# Fitting a minibinder to a bacterial oxidase-family protein

An isoleucine on a beta strand offers a hydrophobic foothold on this target, a bacterial pyridoxamine 5'-phosphate oxidase N-terminal domain-containing protein. A 65-residue minibinder reaches it with its first and second helices.

Target sequence: MIKLIDQMRELVDQALANGNPCILATASADGEPDIGYKGSMMVFDDESLAYWERTRRQHLKNIVANPKVVVLFRDTKVGVNWRFHGVATVHDDGPLRDQVMARTVAAELDKDRERKGSAVIIKLDKVTNLAGQVLQSR

Starting binder: SEEIEAEAEELFEVMVDIMRELKGGKFSPRGEEHLRVMLIEFLKHDHDDFFEFTREDFDAYLAAN

Predicted structure:
């Protein structure tokens, strides 16, 4: 069962402000790795993360071609680390895009003044610690 | 720096595991080197929103080193 706990929501939603932005990992259709910080990552609901994809670069291309993604979070002060494994969907319009945009931290949304970004929602199938020990799974 | 390299090595083992899952296969020695250099550069660029380290960037790295 995937049910994100209050601590995960609190720390992920505050990750950028705390200096611990999440890291997104994707792979292209032919297996080329990409990693990057996604400071807008949030806990969207009990079993999903979301972020505002404002740069619209390689991660977006990878997600469209290969929707399996992993989000890494680390907070050394609290002493937690998580890998969030899931399947991403891209929302270029509609109510889910509106909801993600409305919940995107100002520090990230203000960098997308024309609001050209996409909402990416990640339906989780596995949560592990950094070493890969399973904490939650479908 | 020594701290960046130590962090990159810790993340490398994690990222190899992750990327094998995402790509559906194992890395070649060149692919592992690319990932390792990417992680070092990623950590050096301290939260850069536009960080990329493409195959072209890695080819340039190899030519310079």
């Amino acid at each position: 069962m995937i049910k994100l706990i209050d601590q995960m929501r609190e720390l992920v939603d505050q990750a950028l402000a705390n200096g611990n932005p999440c890291i997104l990992a994707t792979a292209s259709a032919d297996g080329e790795p990409d990693i990057g910080y996604k400071g807008s990552m949030m806990v969207f609901d009990d079993e999903s993360l979301a972020y505002w994809e404002r740069t619209r670069r390689q991660h977006l291309k990878n997600i469209v071609a290969n929707p399996k993604v992993v989000v890494l979070f680390r907070d050394t002060k609290v002493g937690v680390n998580w890998r969030f494994h899931g399947v991403a969907t891209v929302h270029d319009d509609g109510p889910l895009r509106d909801q993600v945009m409305a919940r995107t931290v100002a520090a990230e949304l203000d960098k997308d003044r024309e609001r050209k970004g996409s909402a990416v929602i990640i339906k989780l199938d596995k949560v592990t610690n950094l070493a890969g020990q399973v904490l939650q799974s479908r | 720096s020594e701290e960046i390299e130590a962090e990159a090595e810790e993340l490398f083992e994690v990222m190899v595991d992750i990327m094998r899952e995402l790509k559906g296969g194992k890395f070649s020695p060149r692919g592992e080197e690319h990932l390792r250099v990417m992680l070092i550069e990623f950590l050096k660029h301290d939260h850069d929103d536009f960080f990329e380290f493409t195959r072209e960037d890695f080819d340039a790295y190899l030519a310079a080193n």

That isoleucine is the target's I35. Each trial compares a variant with the working design, the best so far. All structures and outcomes are model predictions, and experiments might show different effects on binding.

## Trial 1: D17L and L22F

On binder helix 1, D17 forms a salt bridge with target R83, while L22 nestles among target A25, T26, K68, V69 and V70. With D17L and L22F, the modelled interface deteriorates.

L17 only grazes R83, and F22 rests on target A27 and K68. The lost charge pair could be responsible, as could a ring too bulky for the leucine's niche.

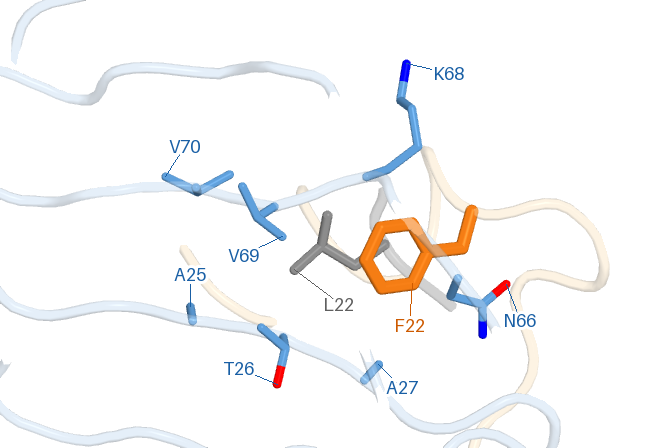
L22F beside target A25, A27, K68 and V70, with the old side chain gray, the new one orange and target residues blue. Throughout, dashed lines are the polar contacts of just the one model drawn; the text goes by what most predictions agree on, which may be fewer bonds.

## Trial 2: I18G and H47I

I18G removes a helix 1 side chain lying against target V70, L72 and R83. H47I replaces a loop histidine touching target P21 and Y37. The variant underperforms by a wide margin in silico.

I47 keeps the histidine's partners and adds target G19, but G18 hardly reaches the target. Glycine leaves a gap and tends to destabilize helices, making it the likelier cause, though neither edit is isolated.

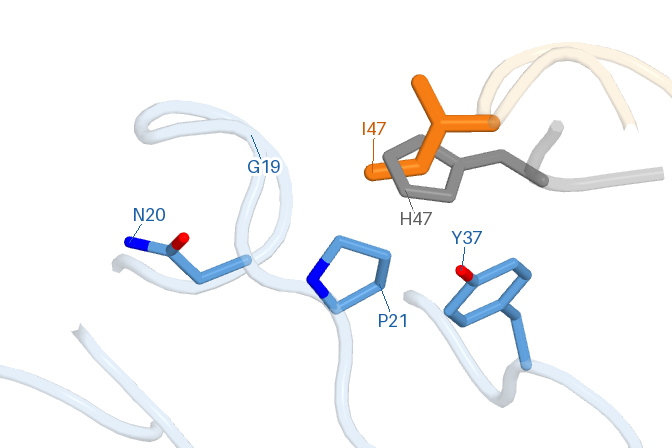
H47I with target G19, P21 and Y37.

## Trial 3: E21H, L22D and H47I

Binder E21 hydrogen-bonds to target H85 and pairs with target K126, next to L22 in its niche. Combining E21H and L22D with the loop edit H47I makes the modelled interface deteriorate sharply.

No reliable bound arrangement is predicted, so contacts cannot explain the result. One plausible cost is placing a charged aspartate in a largely nonpolar spot.

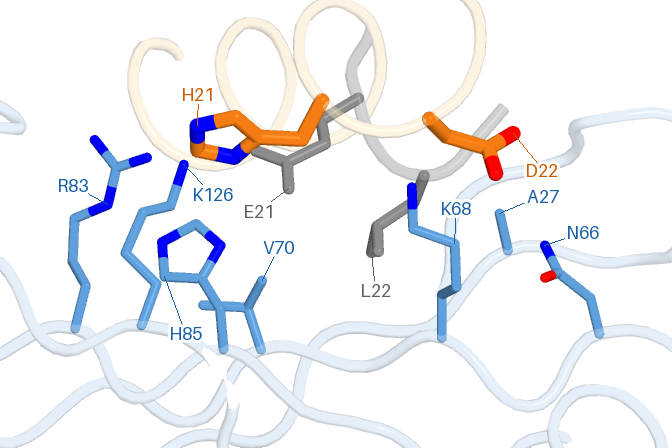
L22D and E21H, laid onto the earlier design's pose, near target K68, V70, H85 and K126.

## Trial 4: M19F

M19, on binder helix 1, touches target A27 and P33. M19F outperforms it in silico and becomes the working design.

The ring lies against target A25, P33, D34 and I35. A broad, rigid face probably covers this stretch of strands better than a flexible methionine, and aromatic rings often sit well against proline.

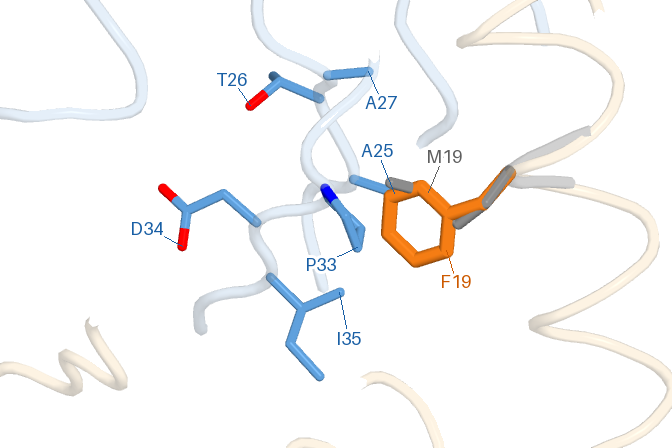
M19F among target A25, A27, P33, D34 and I35.

## Trial 5: F50D

F50D puts a charge in the binder's loop, where phenylalanine leans on target R57. The modelled interface deteriorates.

D50 makes salt bridges with target K38 and R54 and a hydrogen bond with target T55, but also approaches the target's acidic E53 and E108. In this pose, repulsion and the lost ring may outweigh the new bonds.

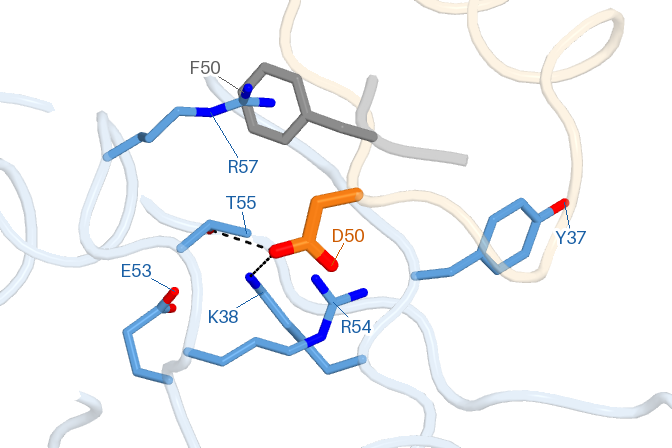
F50D with target K38, E53, R54, T55 and R57.

## Trial 6: F19Q

F19Q trades the binder ring covering target A25, P33, D34 and I35 for a polar amide. This variant underperforms in silico.

Of those partners, Q19 retains only P33. Thinner coverage of the nonpolar patch is the likely cost in this setting.

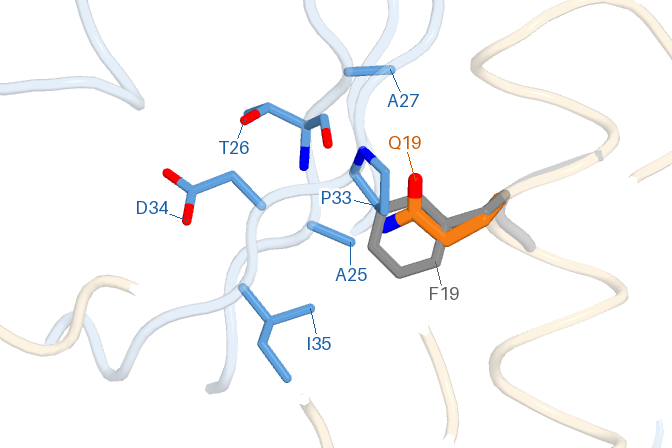
F19Q beside target A25, P33, D34 and I35.

## Trial 7: M15L, K23S and F50D

On binder helix 1, M15 brushes target L72 and K23 rests on target G31, while loop residue F50 meets target R57. With M15L, K23S and F50D, the modelled interface improves, and all three are carried forward.

L15 reaches target I35, and S23 hydrogen-bonds to the backbone of target G31. D50 pairs with target R54, now without close acidic neighbours on the target. Since F50D alone was unfavourable, the helix edits may either outweigh it or let it settle differently.

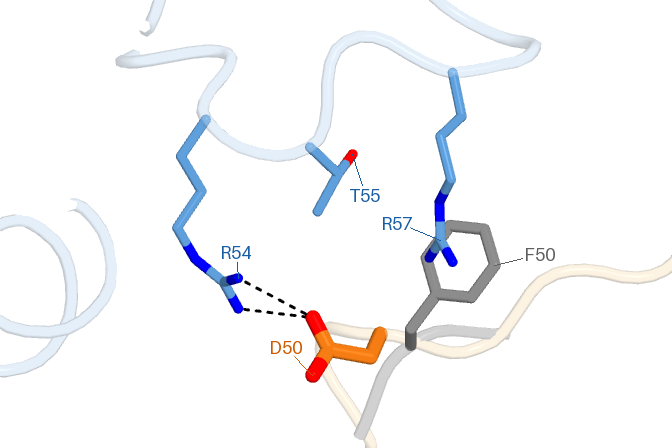
F50D near target R54, T55 and R57.

## Trial 8: F19L and L35I

Binder F19 now spans target A25, T26, A27, P33 and I35, and binder L35 on helix 2 also touches that proline. The pairing of F19L and L35I underperforms heavily in silico.

The new isoleucine still meets P33, but L19 keeps only A25 and P33, and binder E21 loses its polar links. Reduced coverage may contribute, as may a beta-branched residue in helix 2.

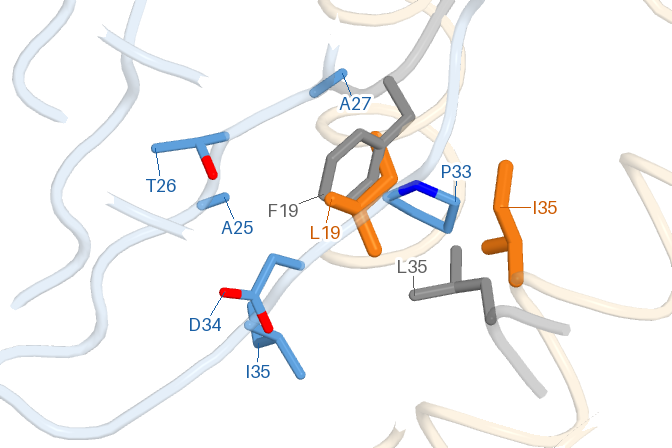
F19L and L35I with target A25, T26, A27, P33 and I35.

## Trial 9: F27H

F27, in the loop after binder helix 1, sits against target P33. F27H alone makes the modelled interface deteriorate severely.

The histidine leaves the proline and merely skims target G31, while binder F19 loses target T26 and A27. This suggests that the larger, less polar phenylalanine both covers P33 and supports the packing nearby.

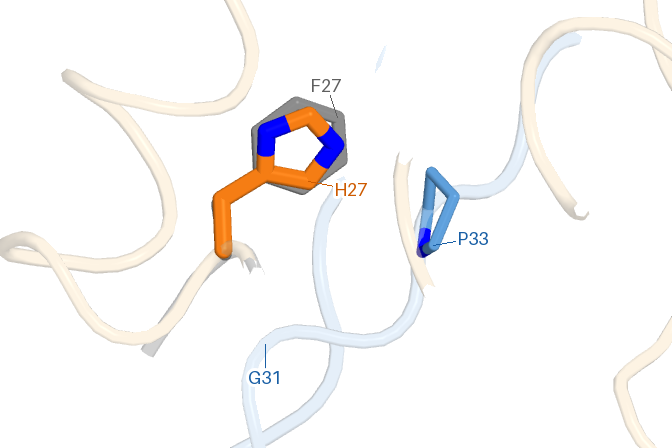
F27H beside target G31 and P33.

## Trial 10: F51R

Binder loop residue F51 makes only glancing contact with target I35 and R57. F51R underperforms in silico.

R51 stays marginally in touch with R57, and binder D49 loses its salt bridge to target R54. Such faint direct contacts explain little; the ring may help organize the loop.

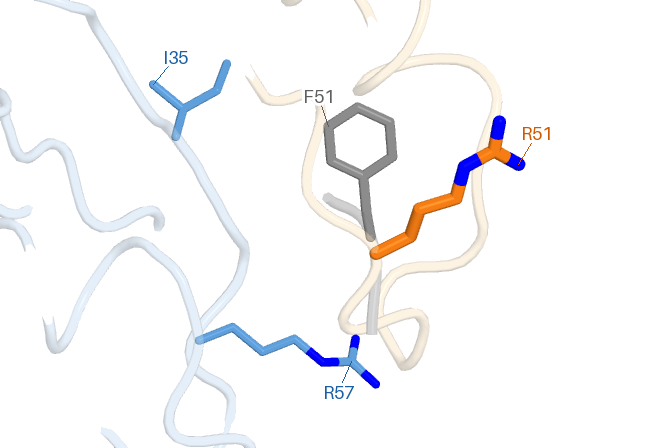
F51R near target I35 and R57.

## Trial 11: E13P, F19Q and H47D

E13P alters a helix 1 position with no lasting target contact, F19Q removes the ring beside target P33, and H47D replaces the histidine on target P21 and Y37. The modelled interface is essentially unchanged in quality, and the working design stays.

Q19 touches P33 and hydrogen-bonds to the backbone of target T26, while D47 keeps P21. That bond might offset some lost packing, but the contacts do not explain why both a mid-helix proline and the ring's removal are tolerated.

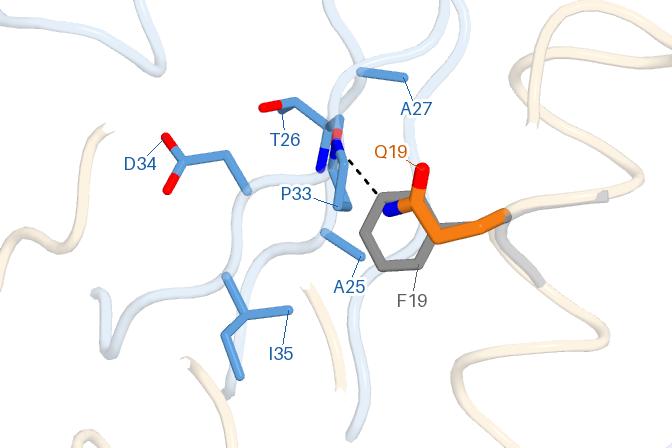
F19Q with target T26, A27, P33 and I35.

## Trial 12: F19Q and M38F

F19Q removes the same ring, this time alongside M38F on helix 2, where methionine lies along target P33, D34 and I35. In silico, the variant falls far short, underperforming the working design.

Q19 again bonds to target T26, while F38 holds only I35. A rigid ring may follow this strand less well than methionine, although the two edits' effects cannot be separated.

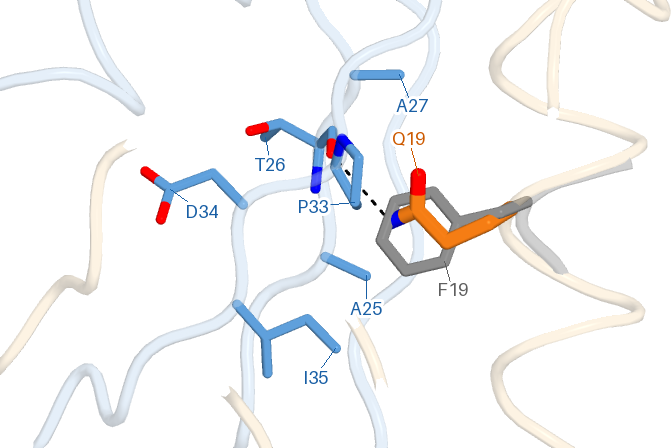
F19Q among target A25, T26, P33 and I35.

## Trial 13: G31W and M38I

The binder's G31, on helix 2, scarcely reaches target P33, and its M38 runs from that proline to target I35. Under G31W and M38I, the modelled interface deteriorates greatly.

W31 covers target G31, E32 and P33 and bonds to the backbone of target D30. However, I38 keeps only P33, and binder S23 and K26 lose their hydrogen bonds to the target backbone. The added bulk may displace better contacts than it makes.

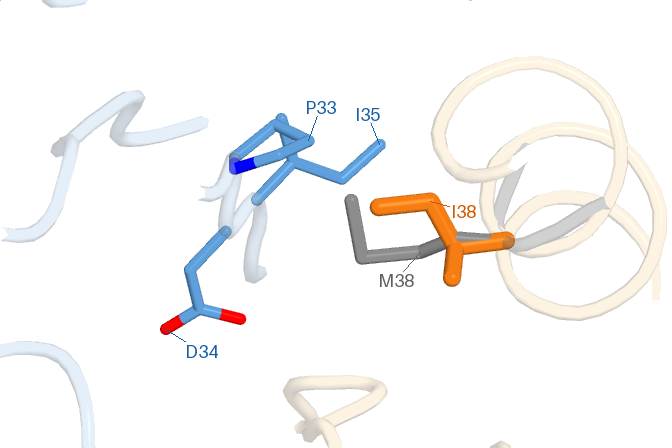
M38I beside target P33, D34 and I35.

## Trial 14: V14A and M38K

V14A trims a helix 1 valine touching target L130, and M38K puts a charge in place of the methionine on target P33, D34 and I35. The result strongly underperforms in silico.

A14 still meets L130, and the new lysine forms a salt bridge with D34 but leaves P33. The bridge may not repay the cost of a charge beside the target's nonpolar I35, and the smaller alanine could also contribute.

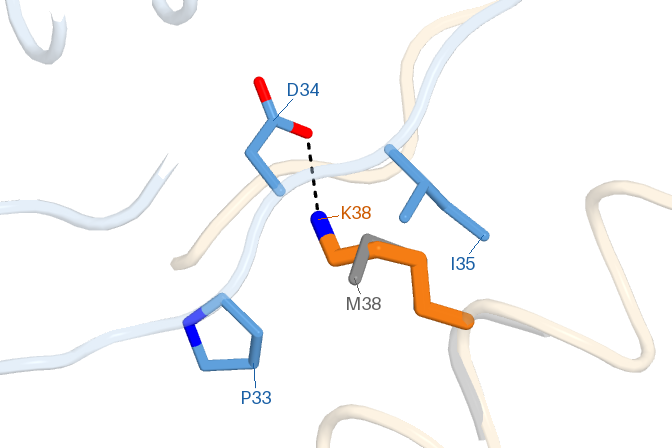
M38K with target P33, D34 and I35.

## Trial 15: R30E and H47D

R30E reverses a helix 2 charge that has no regular target partner, while H47D changes the loop residue on target P21 and Y37. The variant performs about the same in silico and is not kept.

E30 remains unengaged, and D47 only brushes Y37. The histidine's packing therefore seems to matter little.

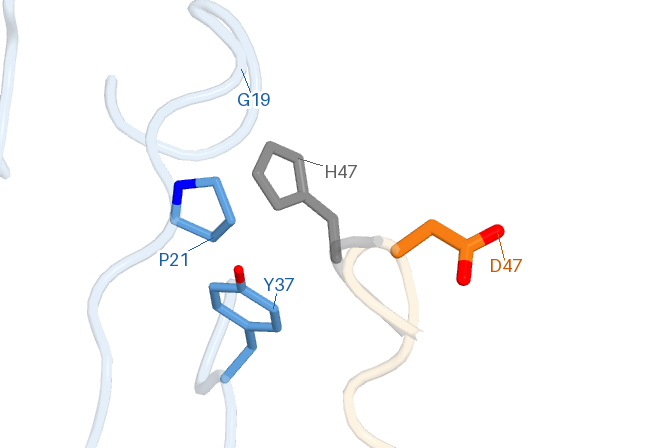
H47D near target G19, P21 and Y37.

## Trial 16: L39I and F42M

On binder helix 2, L39 lightly contacts target I35, and F42 covers target I23, I35, G36 and Y37. The modelled interface improves with L39I and F42M, and both join the working design.

I39 sits more fully against I35, and M42 retains all the ring's partners. Binder V14 and L15 also gain target L72, while binder E21 switches to target K68. A flexible methionine may let both helices settle, though neither edit is tested alone.

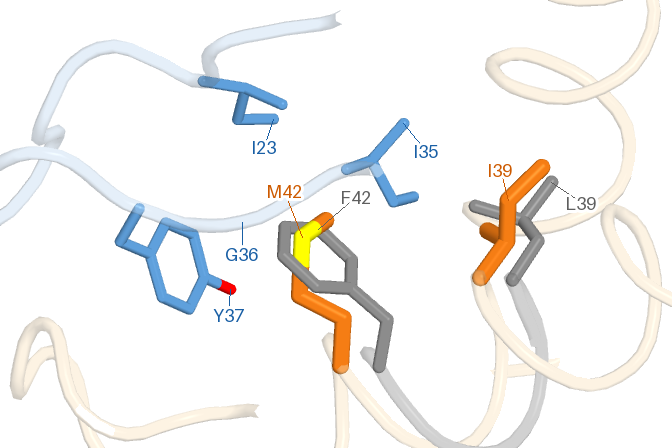
F42M and L39I with target I23, I35, G36 and Y37.

## Trial 17: F27I, M38L and M42I

Binder F27 rests on target P33, binder M38 follows target P33 to I35, and binder M42 continues to target Y37. With F27I, M38L and M42I, the modelled interface deteriorates steeply.

L38 preserves the methionine's partners, but I27 loses steady contact and I42 gives up target I23 and G36. All the replacements are hydrophobic, so shape and reach probably make the difference.

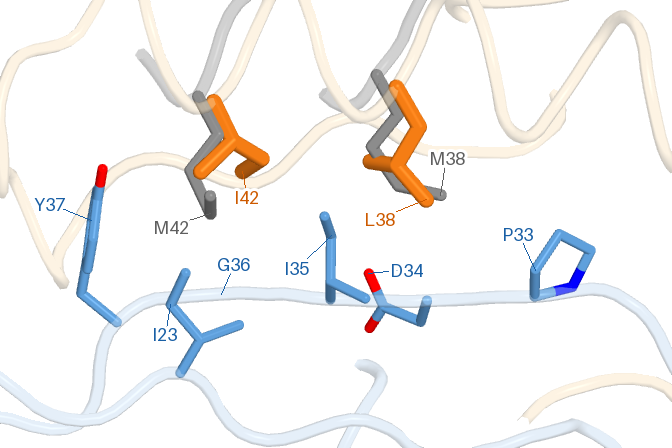
M42I and M38L beside target I23, P33, I35, G36 and Y37.

## Trial 18: H34Y, I39L and H47F

H34Y enlarges a helix 2 residue skimming target E32 and P33, I39L restores leucine beside target I35, and H47F swaps the ring on target G19, P21 and Y37. The modelled interface holds roughly level, so the working design stands.

Y34 engages E32 and P33 more fully, and L39 and F47 keep their predecessors' partners. Binder M38 loses P33, however, so gains and losses may cancel.

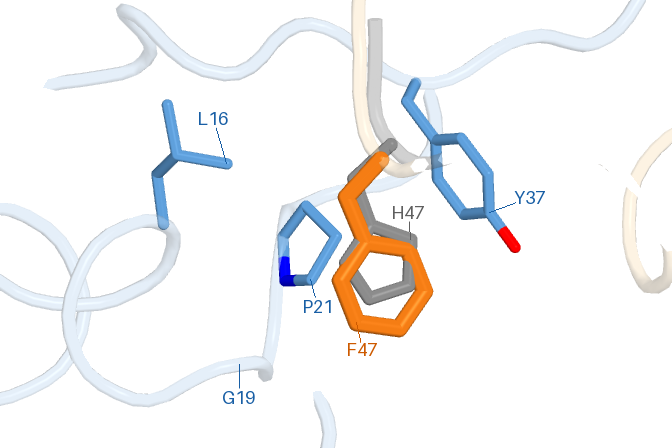
H47F among target L16, G19, P21 and Y37.

## Trial 19: I18T and D49S

Binder I18 lies against target V70, L72 and R83. Binder D49 touches target K38 and the like-charged E108, and bonds to the backbone of target G39. Together, I18T and D49S underperform in silico.

T18 keeps V70 and hydrogen-bonds to R83 but loses L72. S49 hydrogen-bonds to target R54, E108 and K111. These polar links, which compete with water, may not make up for the lost hydrophobic packing.

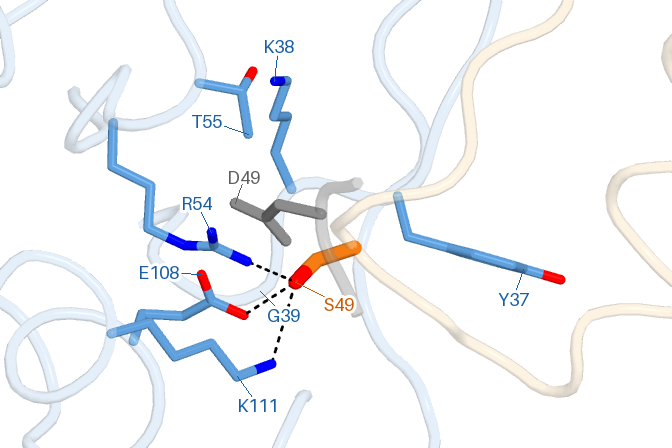
D49S with target K38, G39, R54, E108 and K111.

## What this target wants from a binder

The best design overall comes from trial 16. It carries M15L, M19F, K23S, L39I, F42M and F50D, far outperforms the start in silico, and has a confidently predicted interface.

Final binder: SEEIEAEAEELFEVLVDIFRELSGGKFSPRGEEHLRVMIIEMLKHDHDDDFEFTREDFDAYLAAN

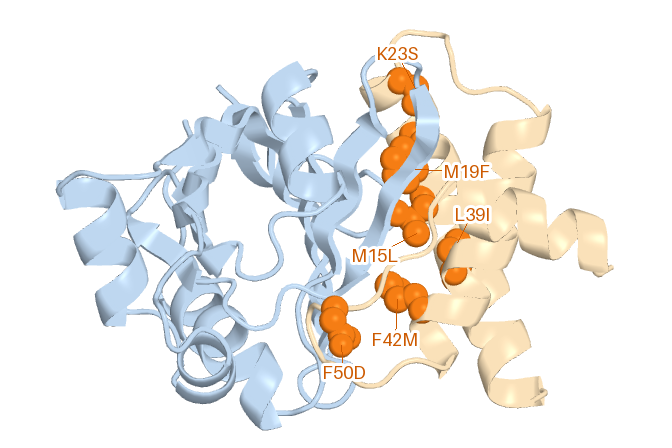
The whole final complex, with the target pale blue, the binder pale orange and side chains that differ from the start as orange spheres.

The predictions favour well-fitted hydrophobic cover over the target strand from P33 to Y37. Single edits support phenylalanine at binder positions 19 and 27, although one combination tolerates glutamine at 19. On helix 2, the favoured set is M38, I39 and M42, with leucine apparently acceptable at 39. Every variant replacing M38 fares far worse, though always with other edits present.

Along binder helix 1, the predictions favour aliphatic side chains at 15, 18 and 22, which between them meet target I35, V70 and L72. Variants with glycine or threonine at 18, or phenylalanine or aspartate at 22, all lose ground, again in combinations.

Polar residues suit the edges, where binder S23 bonds to the target backbone and an acidic loop faces target R54, R57 and K111. Binder position 47 appears permissive, whereas 51 prefers phenylalanine to arginine. The predictions argue against crowding acids near target E53 and E108, and against giving up close nonpolar packing merely to add a salt bridge or hydrogen bond.